# Side-chain replacements in an antibody Fv against a MerR family regulator

The target was a MerR family transcriptional regulator from Bacteroidota.

Target sequence: MSVSEKEETKKLFFTISEVSEMFELNASTLRFWEKEFELLKPSKNKKGNRTFTQKDIDYISKIVELVKQKGFTIQGAKEQLKKGGTGTQTLSNTAEVIAKLHSIKNKLIDLKDKI

Starting Fv, with each chain numbered sequentially: VH: QVQLTESGPGLVAPSQSLSITCTVSGFSLTDNFVHWVRQPPGKGLEWLVVISSDGNTRYNSALKSRLSISKDNSKSQVFLKMNSLQTDDTAMYYCARLGDNSYWGQGTTLTVSS VL: DIELTQSPATLSVTPGDSVSLSCRASQSINNLLHWYQQKSHESPRLLIKYASSLESGIPSRFSGSGSGTDFTLSINSVETEDFGMYFCQQQYSSPRTFGGGTKLEIK

Computed backbone of the complex, before any changes:
Amino acid sequence: MSVSEKEETKKLFFTISEVSEMFELNASTLRFWEKEFELLKPSKNKKGNRTFTQKDIDYISKIVELVKQKGFTIQGAKEQLKKGGTGTQTLSNTAEVIAKLHSIKNKLIDLKDKI
Amino acid sequence: QVQLTESGPGLVAPSQSLSITCTVSGFSLTDNFVHWVRQPPGKGLEWLVVISSDGNTRYNSALKSRLSISKDNSKSQVFLKMNSLQTDDTAMYYCARLGDNSYWGQGTTLTVSS
Amino acid sequence: DIELTQSPATLSVTPGDSVSLSCRASQSINNLLHWYQQKSHESPRLLIKYASSLESGIPSRFSGSGSGTDFTLSINSVETEDFGMYFCQQQYSSPRTFGGGTKLEIK
């Protein structure tokens, strides 16, 4: 008899507290991102508490990469993620560059208007 | 500027309890997570515990029965307590923010010796 | 708990050599892995965040790569100030865990 069952019990659901800890984000930030990002739709249990799946975790990880690492605004991150699915690295990099250039341009215009 | 500063007893006898205070400045404990990490002399880093912005805690499972963490948001202080000290608890103890906002205190040395 | 296995434990090199340090996770942690340097008698210093993003103020000879379970820290042309300990740390779950470290020492 083989008892080497390889079905490791994988955590299926995460609480908002666990997700908050994973990304070190306030729960209020996660709720705000739910409102801003269409594909971030964690279910709620009968008590109204959010439950996050691995798909939700992967999506939040992409938001964190864009916003915290790459400096995208929330709107820029929304536009980058709007394609959904498997984009190419080349297209992703190009959109990131364009978003940064527009952000820099807008900041320069804003500074000029304040002089 | 972000700063974390540990304060502890230095030398403690075996079986006694440790209390270490982390005083933070430049950020709010209601918006940030604080971790405790220790390092025995000449050895690696061992994560001990975290307290979240909302006060939730997670403990190193091997040490959970002896550890507790709490904080006072208004005083900008995080408290680590460890019971039943042994000589192998001798280490540098750090409070820190980890990850992409990494800030470490200078650490405080705890020596557990009879 | 997610285990992080660092290898080698010690790496003896001459200044100018290029090296790679390995960190392997016991399960996928996406890119939620950070690399720290610790010099003697100092607190750890963040080098690489999220597997591959260079922290501000860190020399460009440091780079990181990998995702999932296999991660690499690379140092191109080691300098004398680079000798010390290197730790990886996962941010995927609690408890947070560190690798056992790689000591980079002068040959």

All structures and effects on binding were computed predictions, not measurements.

## 1. VL Y92E

VL Y92, in CDR-L3, formed a hydrogen bond to target Q54. With glutamate in its place, predicted affinity decreased sharply, and the starting design remained the reference, the best design so far. The mutant could not be placed reliably on the target, so its contacts offered no explanation. Losing the ring and adding negative charge near an acidic surface may both have contributed.

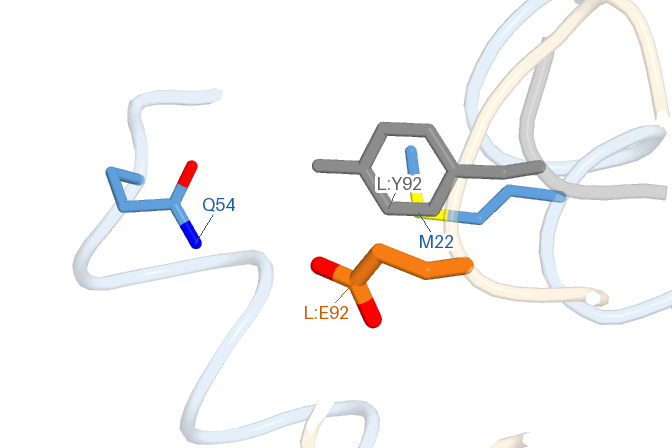
VL Y92E near target M22 and Q54, with the old side chain gray, the new one orange and target residues blue. Only one of the repeated predictions is pictured each time, with dashes for its possible hydrogen bonds; the description keeps to bonds found in a majority of the models.

## 2. VL L32F

Phenylalanine replaced VL L32, a CDR-L1 residue that lay against target M22 and F23. The modelled interface improved, and this mutant became the reference. The ring kept both contacts and also reached target I57, while VH F33 gained contact with target L25. The larger side chain probably covered this hydrophobic patch more fully.

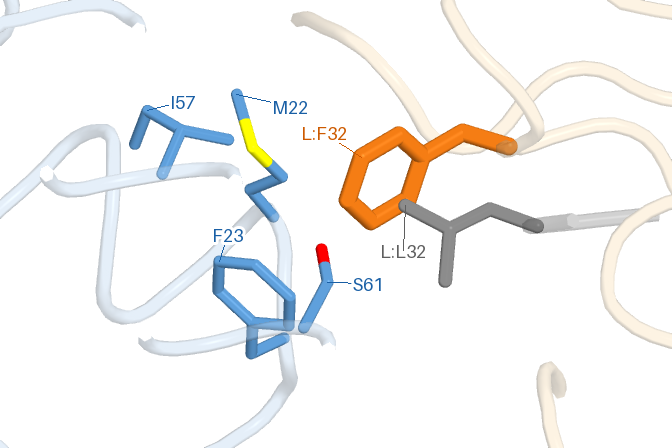
VL L32F beside target M22, F23, I57 and S61.

## 3. VL S94E

VL S94 in CDR-L3, hydrogen-bonded to target E21, was changed to glutamate. The mutant ranked far lower than the reference and was set aside. The new side chain only grazed target E21, and an added contact between VL Q91 and target M22 did not compensate. Repulsion between the two carboxylates was the likely cause.

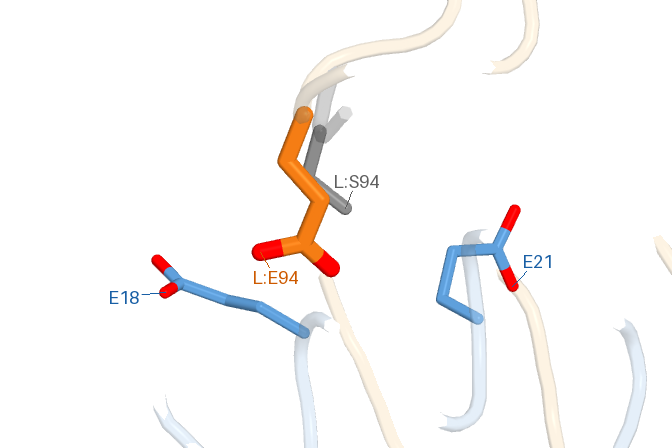
VL S94E near target E18 and E21, with the earlier binder superposed on the new pose.

## 4. VL S94L

The same serine was next replaced by leucine, which cannot form its side-chain hydrogen bond to target E21. Predicted affinity increased, and the replacement joined VL L32F in the reference. Leucine rested against target E21, although packing was lost between VH F33 and target L25 and between VH R58 and target E21. The hydrogen bond was apparently dispensable, perhaps because leucine could cover the nonpolar stem of the glutamate without repelling its tip.

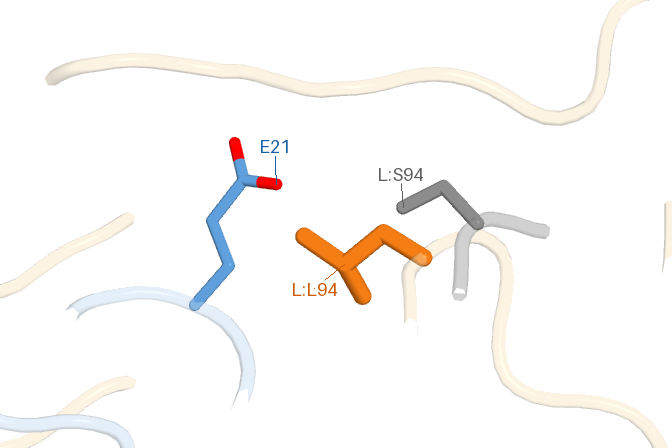
VL S94L at target E21, with the earlier binder superposed on the new pose.

## 5. VL N30T+N31F

Two CDR-L1 asparagines changed together, to threonine and phenylalanine. In the reference, VL N30 hydrogen-bonded to target Q54, whereas VL N31 had no persistent partner. The pair was predicted to be advantageous, and both replacements were carried forward.

In a shifted pose, VL T30 made no lasting contact, but VL F31 lay across target V64, E65 and Q69. VH F33 gained target S20 and L25, VL F32 lost target M22 and I57, and a backbone hydrogen bond to target N26 passed from VH T30 to VH D31. The new aromatic packing plausibly helped, but neither replacement was tested alone.

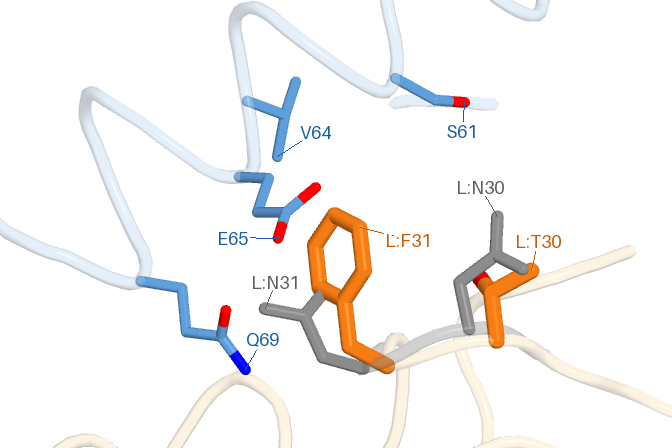
VL N30T+N31F with target S61, V64, E65 and Q69, the earlier binder overlaid on the new pose.

## 6. VL Y50E

VL Y50 in CDR-L2 packed against target V64, K68 and Q69, with a backbone hydrogen bond to the last. When it became glutamate, the modelled interface deteriorated, and the reference stood. The Fv moved, and VL E50 traded those contacts for a hydrogen bond to target S61. VH gained contacts with target E24 and K68 but lost others with target S20, E21 and N26. A carboxylate probably could not replace the broad packing face of a ring.

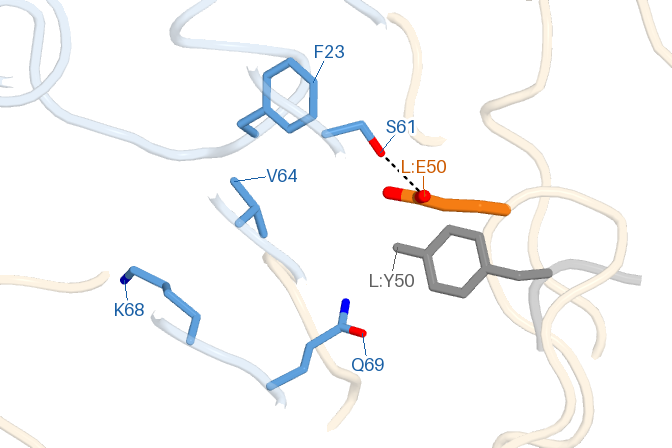
VL Y50E among target F23, S61, V64, K68 and Q69.

## 7. VH S53M

Methionine took the place of VH S53, a CDR-H2 residue hydrogen-bonded to target N26. This mutant ranked lower and was not kept. The methionine settled against target S17 and S20 in an altered pose. VH D31 also lost its bond to target N26, bonding to target S28 instead, and VL S52 lost its bond to target Q69. A small polar residue seemed to suit this loop better than a long nonpolar one.

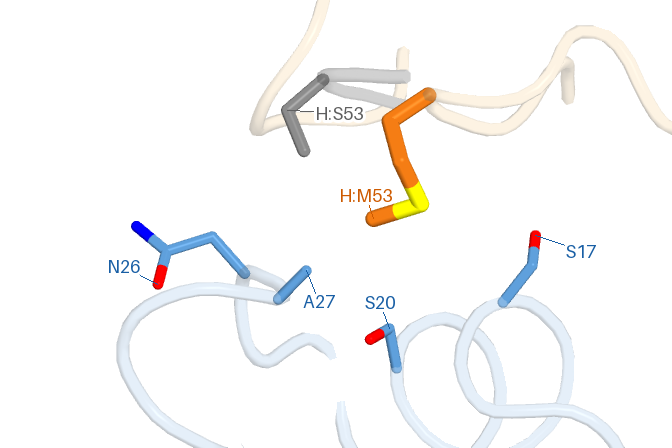
VH S53M near target S17, S20, N26 and A27.

## 8. VL F31W

VL F31, which covered target V64, E65 and Q69, was enlarged to tryptophan. A large decrease in predicted affinity followed, so phenylalanine stayed. The pose changed, and the indole sat on a different patch, target F23, I57, D58 and S61, with a hydrogen bond to the aspartate. Meanwhile VH lost contacts with target E21, L25 and N26. The bigger ring may have fitted the original site poorly and found room at the expense of the wider interface.

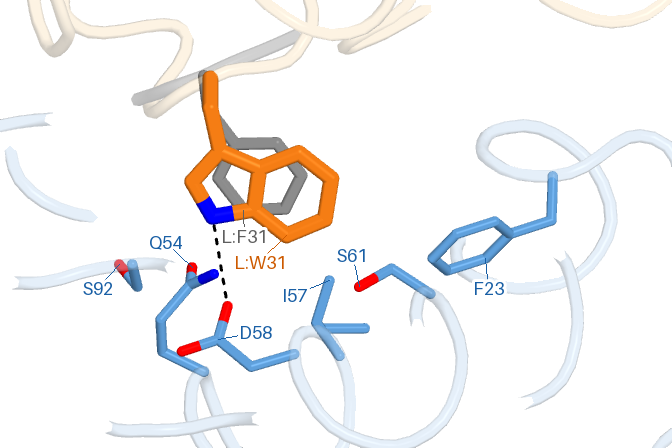
VL F31W with target F23, Q54, I57, D58, S61 and S92, the earlier binder overlaid on the new pose.

## 9. VL Y50F

This replacement removed the hydroxyl from VL Y50, whose ring lay on target V64, K68 and Q69. It was predicted to be tolerated, with no clear gain, and the reference kept tyrosine. Phenylalanine preserved the packing and the backbone hydrogen bond to target Q69. Together with the glutamate mutant, this suggested that the ring mattered and the hydroxyl added little.

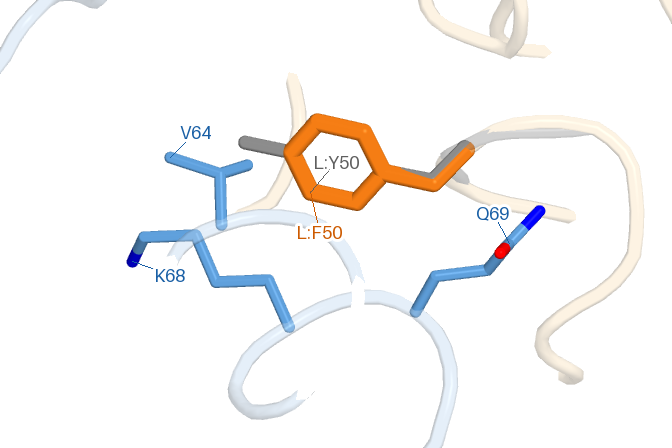
VL Y50F against target V64, K68 and Q69, with the earlier binder superposed on the new pose.

## 10. VH L98F + VL S53G

VH L98 in CDR-H3, which only brushed target E24, became phenylalanine, while VL S53 in CDR-L2, which rested on target Q69, became glycine. The combination was predicted to be very damaging, and neither change was retained. Each new residue had only marginal contact with the same partner. Despite some added packing elsewhere, VH F33 lost target E24 and L25, and VH S53 lost its bond to target N26. Crowding in VH or a looser VL loop could have been responsible, but the two could not be separated.

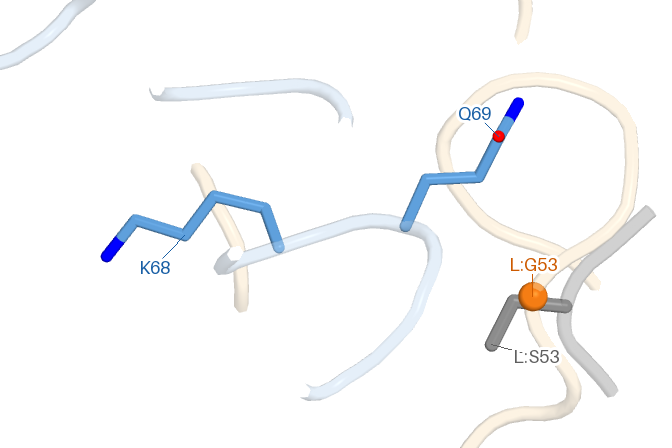
VL S53G beside target K68 and Q69.

## 11. VH F33M

VH F33 in CDR-H1 spanned target S20, E21, E24 and L25. Replacing it with methionine left predicted affinity about the same, and the reference was unchanged. Methionine kept all those partners except target L25. As the pose shifted, hydrogen bonds to target N26 were lost, but VH D31 formed new ones to the backbone of target A27. A flexible hydrophobic chain apparently could do most of the ring's work.

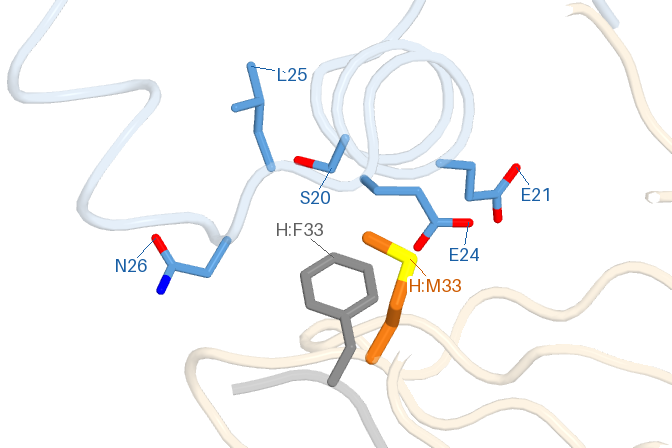
VH F33M with target S20, E21, E24, L25 and N26.

## 12. VL Y50W

Tryptophan was substituted for VL Y50, over target V64, K68 and Q69. The mutant ranked lower, and tyrosine was retained. The indole made the same contacts, including the backbone hydrogen bond, and the only loss was between VH F33 and target L25. The contacts did not clearly explain the result, though the site may favor a ring the size of tyrosine's or phenylalanine's.

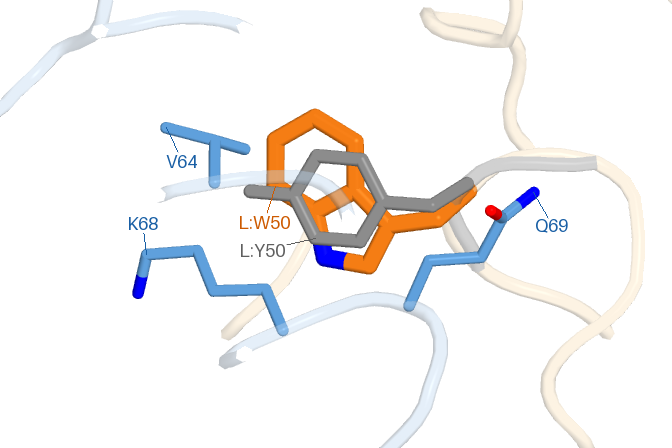
VL Y50W against target V64, K68 and Q69.

## 13. VH N56P

VH N56 in CDR-H2, in only glancing contact with target S17 and E21, was changed to proline. Predicted affinity decreased, and the mutant was dropped. Proline was equally peripheral, but nearby VH S53 lost its bond to target N26, and VH R58 and VH F33 lost packing with target E21 and L25, respectively. Its constrained backbone probably disturbed the loop that positioned its neighbors.

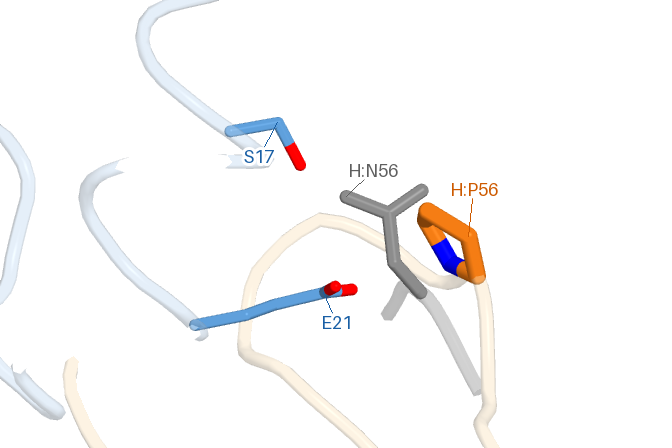
VH N56P near target S17 and E21, with the earlier binder superposed on the new pose.

## 14. VL R96G

VL R96 in CDR-L3 formed a salt bridge with target E24 and hydrogen bonds to the backbone of target E21 and M22. Reducing it to glycine was predicted to be severely damaging, so arginine stayed. No dependable pose emerged from which to read new contacts. Presumably the mutant lacked an anchor that had both matched the target's charge and held its main chain.

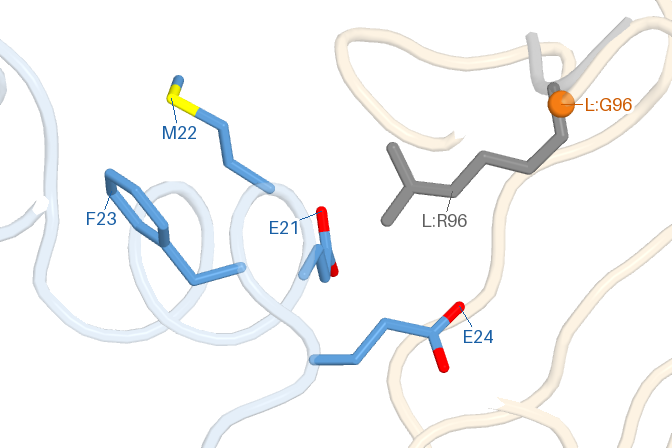
VL R96G with target E21, M22, F23 and E24, the mutant overlaid on the earlier design's pose.

## 15. VL F32M+S53W

Methionine replaced VL F32, which by then contacted target F23 and V64, and tryptophan replaced VL S53, next to target Q69. The modelled interface deteriorated, and the pair was discarded. VL M32 lay on target M22 and F23, while VL W53 reached target E65, Q69 and I98. The Fv shifted, and CDR-H1 lost contacts with target S20, L25 and N26. The wider VL footprint may have displaced VH, though neither replacement could be blamed individually.

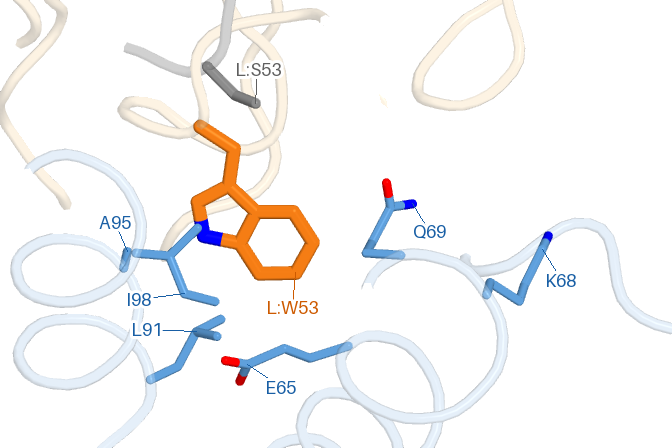
VL S53W among target E65, K68, Q69, L91, A95 and I98.

## 16. VL R96H

Histidine was tried in place of VL R96, the partner of target E24 and of the backbone of target E21 and M22. It ranked far lower than the reference and was not adopted. The imidazole scarcely reached target E24, the salt bridge and backbone bonds disappeared, and VL L94 lost target E21. Like the glycine mutant, this pointed to a need for arginine's length, charge and hydrogen-bond donors.

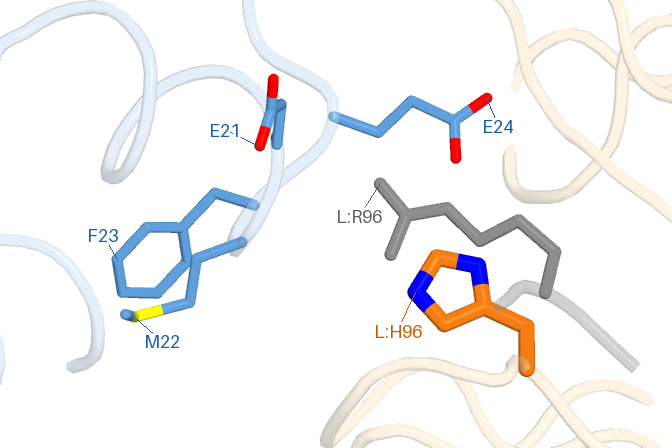
VL R96H beside target E21, M22, F23 and E24.

## 17. VH R58H

VH R58 in CDR-H2, which packed against target E21 and formed a salt bridge with it, became histidine. The mutant ranked about level with the reference and did not displace it. Histidine still lay against target E21 and hydrogen-bonded to it, and VH N56 now did likewise. These bonds probably made up for the salt bridge, suggesting that a full positive charge was optional here.

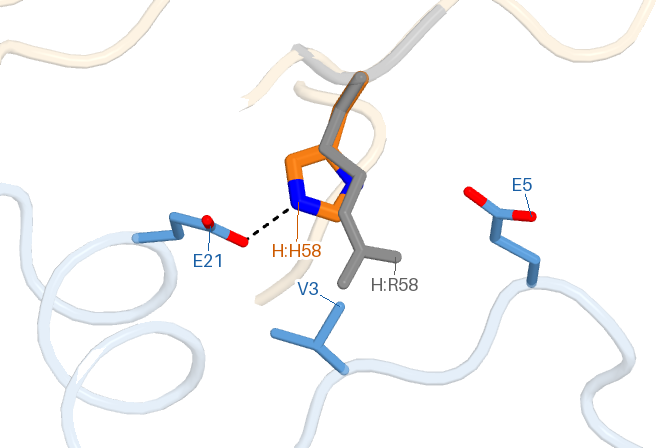
VH R58H with target V3, E5 and E21, the earlier binder overlaid on the new pose.

## 18. VH H35V

Valine replaced VH H35, a CDR-H1 residue hydrogen-bonded to target E24. The change was predicted to be damaging, and the reference held. Valine made no consistent contact with the target. In the shifted pose, CDR-H2 gained contacts with target T15, S17 and E21, while VH lost contacts with target L25 and N26. The histidine's bond had likely helped hold VH in register on that target loop.

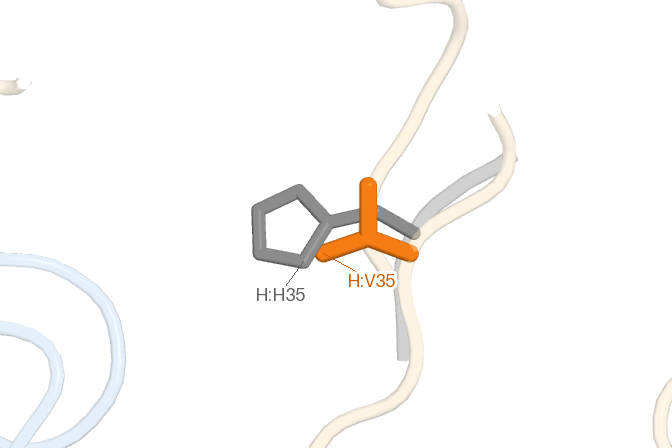
VH H35V, with no target residue near enough to be shown.

## The best design and what the predictions favored

The best design was mutant 5, which carried VL N30T+N31F+L32F+S94L and an unchanged VH. It ranked far higher than the starting Fv, and its interface was modelled with confidence.

Final sequence: VH: QVQLTESGPGLVAPSQSLSITCTVSGFSLTDNFVHWVRQPPGKGLEWLVVISSDGNTRYNSALKSRLSISKDNSKSQVFLKMNSLQTDDTAMYYCARLGDNSYWGQGTTLTVSS VL: DIELTQSPATLSVTPGDSVSLSCRASQSITFFLHWYQQKSHESPRLLIKYASSLESGIPSRFSGSGSGTDFTLSINSVETEDFGMYFCQQQYSLPRTFGGGTKLEIK

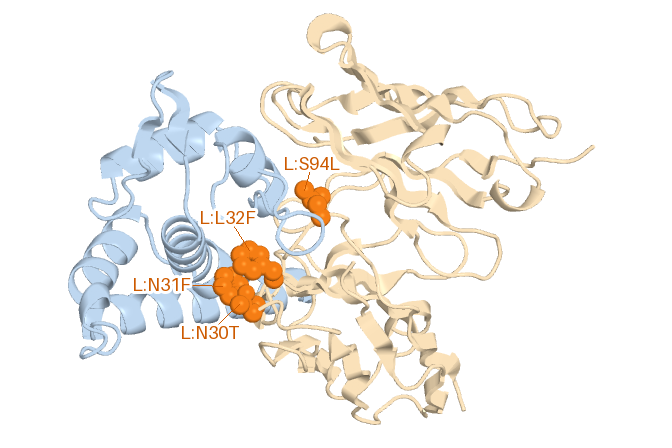
The final complex, with the target pale blue, the binder pale orange and side chains that differ from the start as orange spheres.

Around target E21 to N26, the predictions favored well-placed hydrogen-bonding and positive side chains. The clearest case was VL R96, joined by VH H35 at target E24 and the small VH S53 at target N26. Target E21 accepted arginine or histidine at VH 58 and favored leucine at VL 94. VH 33 could be phenylalanine or methionine.

Over target F23 and the stretch from V64 to Q69, the predictions favored medium-sized aromatics: phenylalanine at VL 32, tyrosine or phenylalanine at VL 50, and phenylalanine at VL 31, tested only alongside VL T30.

They disfavored glutamate at VL 50, 92 and 94, tryptophan at VL 31 and 50, methionine at VH 53, proline at VH 56, and removal of either polar partner of target E24. New contacts from a bulkier residue brought no predicted benefit when VH lost its hold on target L25 and N26.